# A nanobody against a DUF2914 domain

Our target was a DUF2914 domain-containing protein from Nitrospirales, possibly a single domain of it. The site combined strands rich in positively charged residues with neighbouring loops.

Target sequence: MITPALAQSDFFVKKVVLSEEVKNRTPEGIFKPPAYCEKDKNGQAAIPVVQTSQTSQVMFWTKVEATTKGKIRHSWHHKTDGKWTKISEVNIPIQPSPGYRMWSMKSLHPGIHTGEWMIVVAPSKEPDRILCIARFTVK

Starting nanobody: EVQLVESGGGLVQPGRSLTLSCAASGFTVSSYGMGWYRQAPGKQRELVAAIMGGKIYYADSVKGRFTISRDNAKNSIYLQMNSLRPEDTALYYCAADDDDDLEEYWGQGTQVTVSS

Modelled complex:
Amino acid sequence: MITPALAQSDFFVKKVVLSEEVKNRTPEGIFKPPAYCEKDKNGQAAIPVVQTSQTSQVMFWTKVEATTKGKIRHSWHHKTDGKWTKISEVNIPIQPSPGYRMWSMKSLHPGIHTGEWMIVVAPSKEPDRILCIARFTVK
Amino acid sequence: EVQLVESGGGLVQPGRSLTLSCAASGFTVSSYGMGWYRQAPGKQRELVAAIMGGKIYYADSVKGRFTISRDNAKNSIYLQMNSLRPEDTALYYCAADDDDDLEEYWGQGTQVTVSS
């Protein structure tokens, strides 16, 4: 399962969920098909579809194994004109844990936010060290 | 039903040792990430030691003094606490985490008090 890591094994994203809301630190209204980190799939798999007619927000919930305190960045990107554009980023405190729960949110506006999205997860101090990329589509 | 039951806490003098036990039911401890947390009055709960798959974690404040272990036959984890200090005084909790489970599992805690 887990390989002992180099100096950069401080954080490991164990699970990701895209949902309508987070209640009592648990995702509710989970979008289908389930979200995943791209590196955890062997080949192309279907990504979640979020309907703006049914929700006004998307919650990105993660469970992260951590051996140190710090901050984790969720960077939300939208594909416009064939190019990925960073729309927002959230830096979230984390404490050592076998599975630290953390999440961020994006409000959706029909006609503005439709299309392809991805969320990039990285340590806040090392934004180029990617821990996870999760994709979804907004319709 | 998942249950975690801690035992082994008590009042001890500085420099002494204690062993905490956490007996699990409703799941197999070898299949979960298991950890010991502690919370002193007025402080945030902190992770003290954990078994995470093939890795063992210790907080810097306890390295070399505390040892976490697992006994699969008794479905239990332990925390051996040597060279105890007054700052180790806290309520100690056992916790379990599964990669796919959205539920959090915690014991009720066992008190450790280190005082002369």
């Amino acid at each position: 399962m887990i390989t002992p890591a180099l100096a950069q094994s401080d954080f490991f994203v164990k699970k990701v969920v895209l949902s309508e809301e987070v209640k009592n630190r648990t995702p509710e209204g989970i979008f289908k098909p389930p979200a995943y980190c791209e590196k955890d799939k062997n080949g192309q798999a279907a990504i979640p579809v979020v309907q703006t007619s049914q929700t006004s927000q998307v919650m990105f919930w993660t469970k992260v194994e951590a051996t140190t305190k710090g901050k984790i960045r969720h960077s939300w990107h939208h594909k416009t004109d064939g190019k990925w554009t960073k729309i927002s980023e959230v830096n979230i405190p984390i404490q050592p844990s076998p599975g630290y729960r953390m999440w961020s949110m994006k409000s959706l506006h029909p006609g503005i936010h439709t299309g392809e999205w991805m969320i990039v997860v990285a340590p806040s101090k090392e934004p180029d060290r990617i821990l996870c990329i999760a994709r979804f589509t907004v319709k | 039903e998942v249950q975690l039951v801690e035992s082994g806490g008590g009042l001890v003098q500085p420099g002494r040792s204690l062993t905490l036990s956490c007996a699990a039911s409703g799941f197999t401890v070898s299949s979960y990430g298991m950890g010991w947390y502690r919370q002193a009055p007025g402080k945030q709960r902190e992770l003290v030691a954990a078994i995470m798959g093939g890795k063992i974690y210790y907080a810097d404040s306890v390295k070399g003094r505390f040892t976490i272990s697992r006994d699969n036959a008794k479905n239990s984890i332990y925390l051996q606490m040597n060279s105890l200090r007054p700052e180790d005084t806290a309520l100690y909790y056992c916790a379990a985490d599964d990669d796919d489970d959205l539920e959090e599992y915690w014991g009720q805690g066992t008190q450790v008090t280190v005082s002369s």

Numbering runs sequentially along each chain, without an antibody scheme, and residues belong to the nanobody unless assigned to the target. All structures and binding outcomes here were computational estimates, never measured. Each step was compared with the reference, the best design up to that point.

## CDR2 and its neighbours

We began with methionine 52 to tyrosine and glutamate 104 to tryptophan. Met52, in CDR2, lay against target Glu65, Ser97 and Pro98, while Glu104, in CDR3, formed salt bridges with target Arg25 and Arg101. The variant ranked far lower. It could not be placed reliably on the target; added bulk, lost charge or both may explain that.

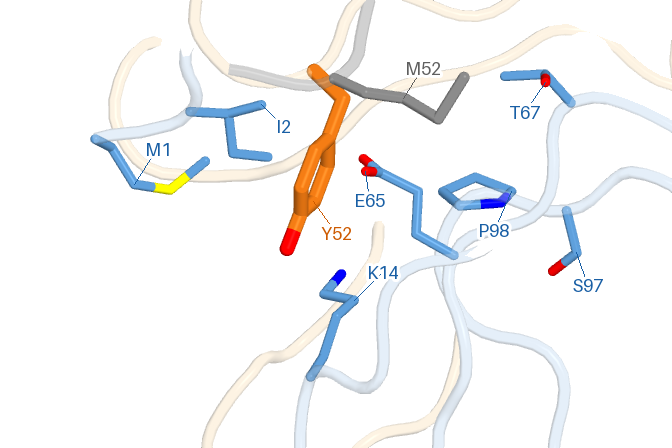
Methionine 52 to tyrosine, overlaid on the reference pose near target Glu65 and Pro98, with the old side chain gray, the new one orange and target residues blue. The close-ups each come from a single predicted structure, whose polar contacts are dashed; a bond that most other predictions lack is treated as absent in the text.

Step 2 paired glycine 53 to methionine, at a CDR2 position without steady contact, with glutamate 104 to serine, at the partner of the two target arginines. The predicted loss was large, and no convincing complex emerged. Both steps had removed the same acid, casting suspicion on that change without isolating it.

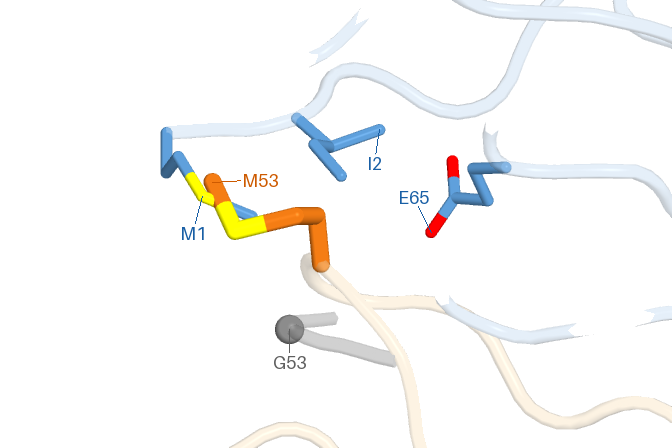
Glycine 53 to methionine, overlaid on the reference pose near target Met1, Ile2 and Glu65.

Next came glycine 33 to serine in CDR1 and alanine 59 to leucine in CDR2. Neither original residue touched the target consistently. The pair was predicted to be helpful and entered the reference. Ser33 grazed target Lys14 and Pro98, and Leu59 found no steady partner, so the contacts explained little.

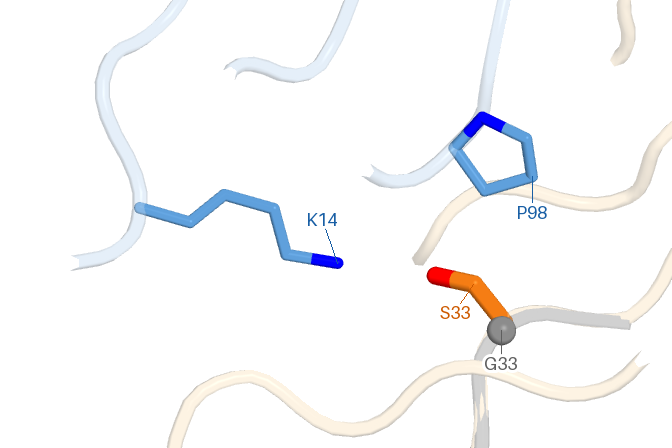
Glycine 33 to serine, beside target Lys14 and Pro98.

## The CDR3 acids and the CDR2 face

Step 4 changed methionine 52 to aspartate and aspartate 97 to threonine. Met52 rested on target Glu65 and Pro98; Asp97, in CDR3, formed salt bridges with target Lys14 and Lys63. This ranked far lower, with no dependable pose. Plausibly, it put a negative charge beside a target acid while removing one from the lysines.

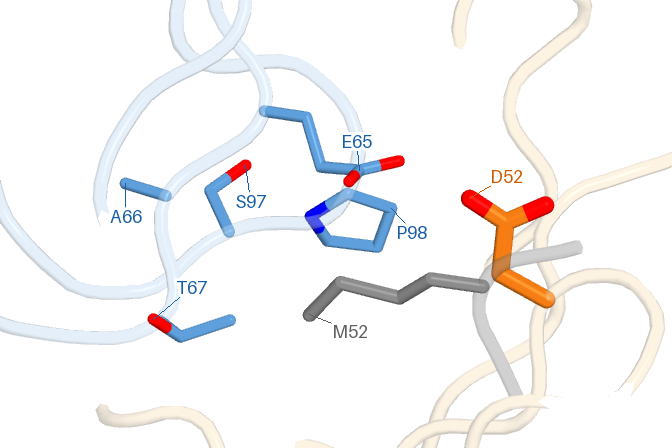
Methionine 52 to aspartate, overlaid on the reference pose near target Glu65 and Pro98.

What about aspartate 97 to serine with aspartate 98 to glutamate? Asp97 paired with those lysines, and Asp98 made a backbone hydrogen bond to target Lys63. The mutations were predicted to be very harmful, leaving the binding geometry uncertain. A longer acid next door apparently could not stand in for Asp97.

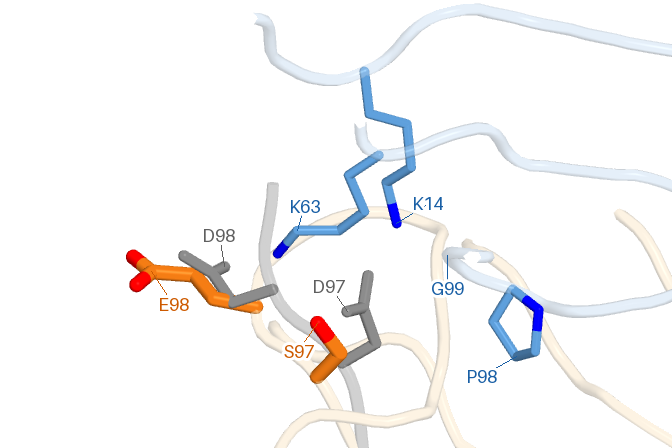
Aspartate 97 to serine and aspartate 98 to glutamate, overlaid on the reference pose near target Lys14 and Lys63.

Step 6 took methionine 52 to isoleucine and tyrosine 57 to leucine. In CDR2, Met52 touched target Glu65 and Pro98, and Tyr57 covered target Thr67 and Pro96. A large predicted loss followed. With no trustworthy pose, we can only suspect that branched side chains fitted these loops poorly.

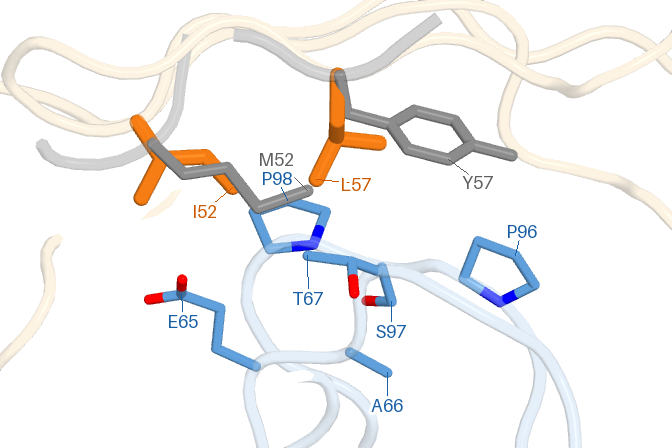
Methionine 52 to isoleucine and tyrosine 57 to leucine, near target Glu65, Thr67 and Pro96.

Then came aspartate 98 to proline and aspartate 100 to leucine. Asp98 had its backbone bond to target Lys63, while Asp100 only brushed target Lys15. The design ranked far lower. Pro98 kept the bond, and Leu100 had no steady contact. Such small contact changes left the result unexplained, though lost charge or a stiffer loop might matter.

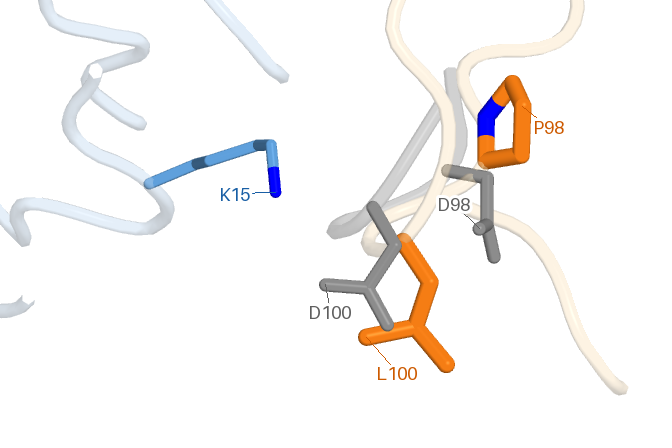
Aspartate 98 to proline and aspartate 100 to leucine, near target Lys15.

## Around the target's Pro98 and Arg101

Step 8 combined alanine 50 to lysine with leucine 102 to isoleucine. Ala50, in CDR2, just reached target Pro98. Leu102, in CDR3, nestled against target Lys15, Pro27 and Trp61, with a backbone hydrogen bond to target Arg101. The predicted loss was large, and the pose was unresolved. Lysine may have crowded the proline, or isoleucine's branching may have spoiled the fit.

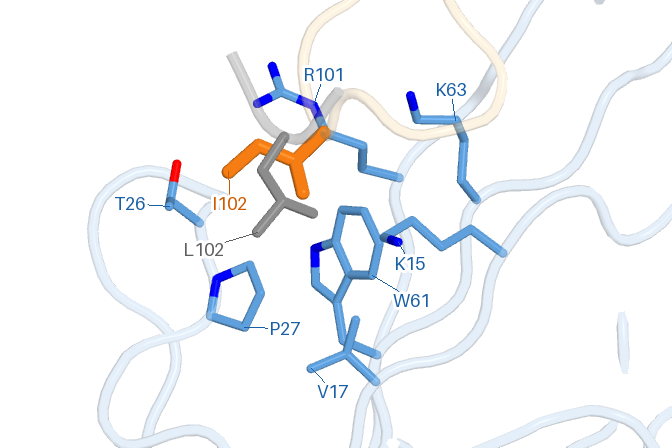
Leucine 102 to isoleucine, among target Lys15, Pro27 and Trp61.

Step 9 brought aspartate 97 to glutamine and glutamate 104 to aspartate. Asp97 paired with target Lys14 and Lys63; Glu104 bridged to target Arg25 and leaned on target Arg101. The variant ranked lower. Gln97 now touched target Pro98 and hydrogen-bonded to the backbone of target Gly99, Asp104 bridged to target Arg101, and framework Leu47 lost target Pro98. The new bonds probably did not repay the lost salt bridges.

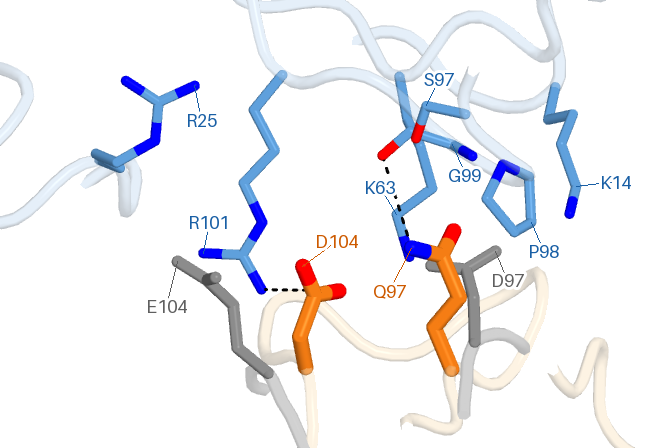
Aspartate 97 to glutamine and glutamate 104 to aspartate, near target Lys63, Gly99 and Arg101.

Glutamate 104 to aspartate, beside the target arginines, then appeared with tyrosine 57 to glutamate, replacing the ring on target Thr67 and Pro96. This was predicted to be very harmful and gave no credible complex. Since Asp104 had allowed a pose before, the likelier culprit was trading the ring for an acid near target Glu65.

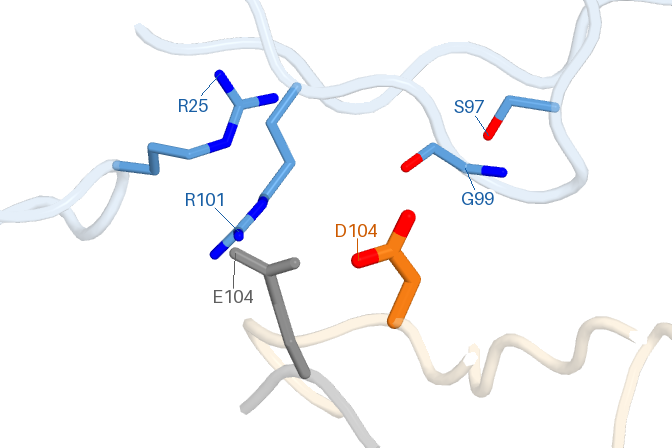
Glutamate 104 to aspartate, near target Arg25 and Arg101.

## The target's Trp61 patch and flanking contacts

Step 11 changed methionine 52 to asparagine and leucine 102 to phenylalanine. Met52 had contacted target Glu65 and Pro98, and Leu102 target Lys15, Pro27 and Trp61. The design ranked higher and became the reference. Phe102 kept those partners, added target Val17, Thr26 and Ile30, and gained a backbone bond to that threonine. Asn52 sat on target Pro98, as did Ala50. Tyr57 left target Thr67 and hydrogen-bonded to target Glu65, while Leu47 traded its proline contacts for a backbone bond to target Gln95. Either the broader packing or the rearranged CDR2 could have been responsible.

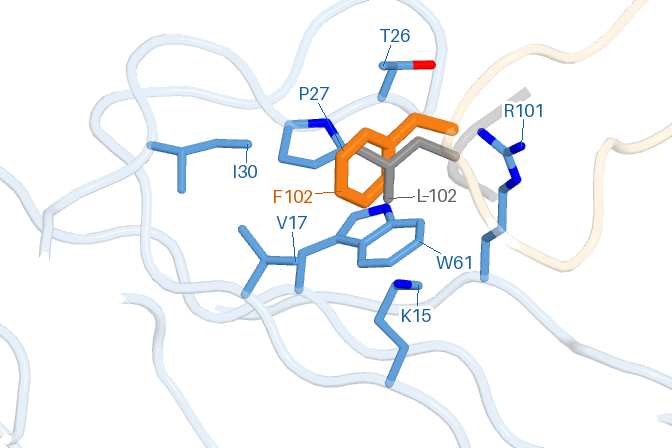
Leucine 102 to phenylalanine, among target Val17, Pro27, Ile30 and Trp61.

Aspartate 101 to glycine followed, with phenylalanine 102 to proline. Asp101 made a backbone hydrogen bond to target Lys63, and Phe102 covered the patch around target Trp61. The result was a large predicted loss, without a reliable pose. Proline cannot donate a backbone hydrogen bond and glycine adds flexibility, so the loop may have lost its shape.

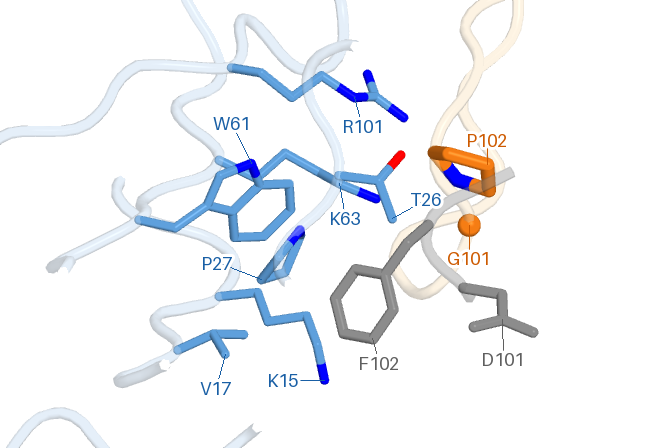
Phenylalanine 102 to proline and aspartate 101 to glycine, near target Trp61, Lys63 and Arg101.

Step 13 introduced aspartate 98 to tryptophan and glutamate 103 to phenylalanine. These CDR3 acids made backbone bonds to target Lys63 and Arg101, respectively. The variant ranked far lower, and its placement was uncertain. Two bulky neutral rings probably suited this positive surface less well.

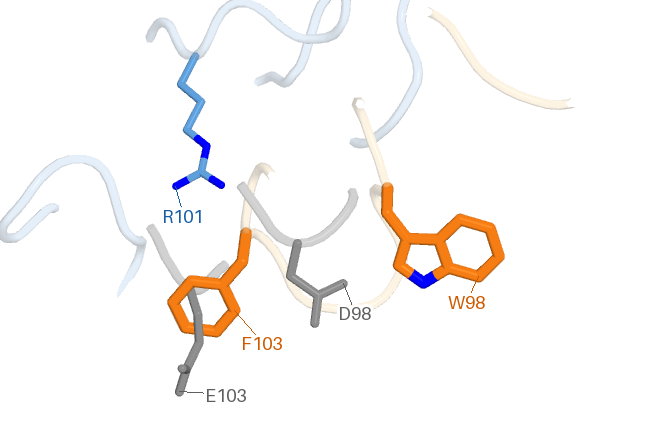
Glutamate 103 to phenylalanine and aspartate 98 to tryptophan, with target Arg101.

Next were tyrosine 57 to glycine and phenylalanine 102 to tyrosine. Tyr57 bonded to target Glu65 and lay along target Pro96, Ser97 and Pro98; Phe102 occupied the target's Trp61 patch. The pair was predicted to be very harmful, with no clear binding arrangement. Glycine removed a whole packing surface, and the added hydroxyl may have sat badly among nonpolar neighbours.

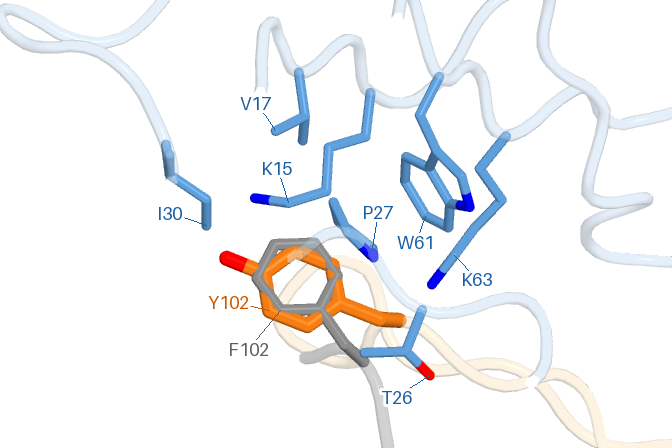
Phenylalanine 102 to tyrosine, among target Val17, Ile30 and Trp61.

Step 15 joined tyrosine 57 to phenylalanine with aspartate 97 to tyrosine. Tyr57 had its hydrogen bond to target Glu65, and Asp97 now bridged target Lys63 and Arg101. The predicted loss was large, and no pose was convincing. Each mutation removed a polar group, so either could have contributed.

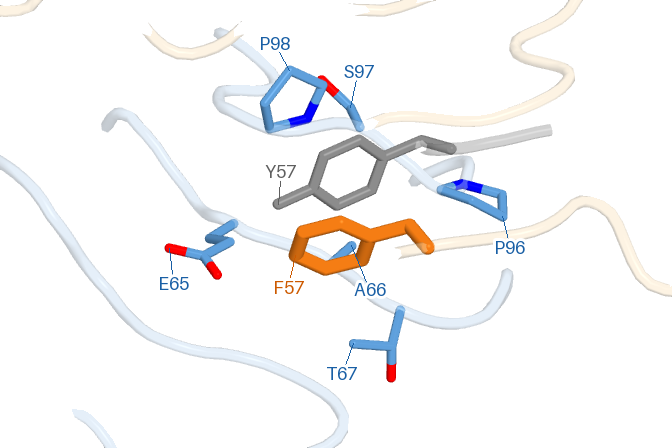
Tyrosine 57 to phenylalanine, beside target Glu65, Pro96 and Pro98.

Then came tyrosine 58 to methionine and phenylalanine 102 to leucine. Tyr58, in CDR2, skimmed target Pro96, while Phe102 spread across the target's Trp61 patch. This brought a predicted gain, and both mutations were carried forward. Met58 still only skimmed the proline, Leu102 resumed its smaller footprint, and Leu59 reached target Gln95. Phenylalanine's extra contacts thus appeared dispensable, although the source of the gain remained unclear.

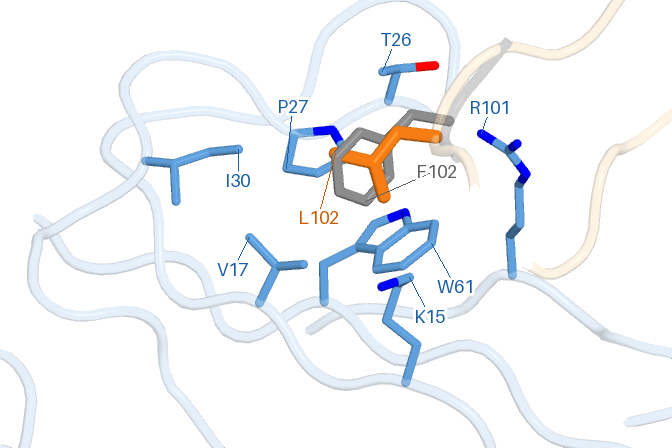
Phenylalanine 102 to leucine, among target Lys15, Pro27 and Trp61.

Step 17 changed leucine 102 to tyrosine and glutamate 104 to proline. Leu102 sat on that patch with a backbone bond to target Arg101, and Glu104 bridged target Arg25 and Arg101. The design ranked far lower. Tyr102 kept the packing but lost the bond, and Pro104 touched target Gly99 and Arg101 without salt bridges. The nanobody shifted, bringing framework Tyr37 onto the target's Pro96 to Pro98 loop as Ser33, Leu47 and Ala50 lost contacts there. Losing the polar anchors may have let it slide.

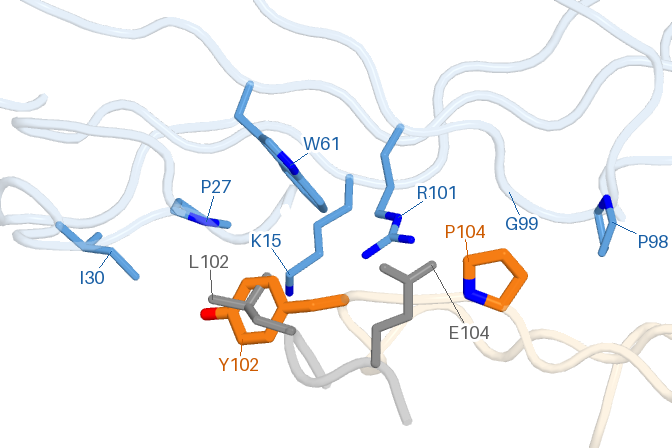
Leucine 102 to tyrosine and glutamate 104 to proline, near target Trp61, Gly99 and Arg101.

## The whole interface

The best design came from step 16. It carried glycine 33 to serine, methionine 52 to asparagine, tyrosine 58 to methionine and alanine 59 to leucine. It ranked far higher than the start, with moderate confidence in its predicted interface.

Final sequence: EVQLVESGGGLVQPGRSLTLSCAASGFTVSSYSMGWYRQAPGKQRELVAAINGGKIYMLDSVKGRFTISRDNAKNSIYLQMNSLRPEDTALYYCAADDDDDLEEYWGQGTQVTVSS

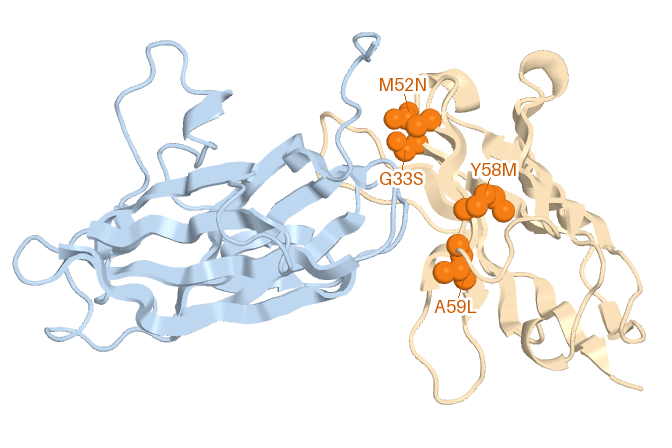
The final complex, with the target pale blue, the nanobody pale orange and side chains that differ from the start as orange spheres.

So what did this target want? Mutations always came in pairs, so preferences at single positions remain inferences. The predictions favored an acidic CDR3: Asp97 facing target Lys63 and Arg101, Asp99 facing target Lys14, and Glu104 facing target Arg25 and Arg101. Backbone hydrogen bonds at positions 98, 101, 102 and 103 accompanied those salt bridges. At 102, they favored leucine or phenylalanine against target Pro27 and Trp61.

In CDR2, they favored Tyr57, which could both cover the target's proline-containing loop and bond to target Glu65, also the partner of Lys55. Compact, uncharged residues at 33, 50 and 52 surrounded target Pro98.

The predictions disfavored variants that stripped acids from CDR3, put proline into it, placed tyrosine or isoleucine at 102, replaced Tyr57, or introduced charge at 50 or 52.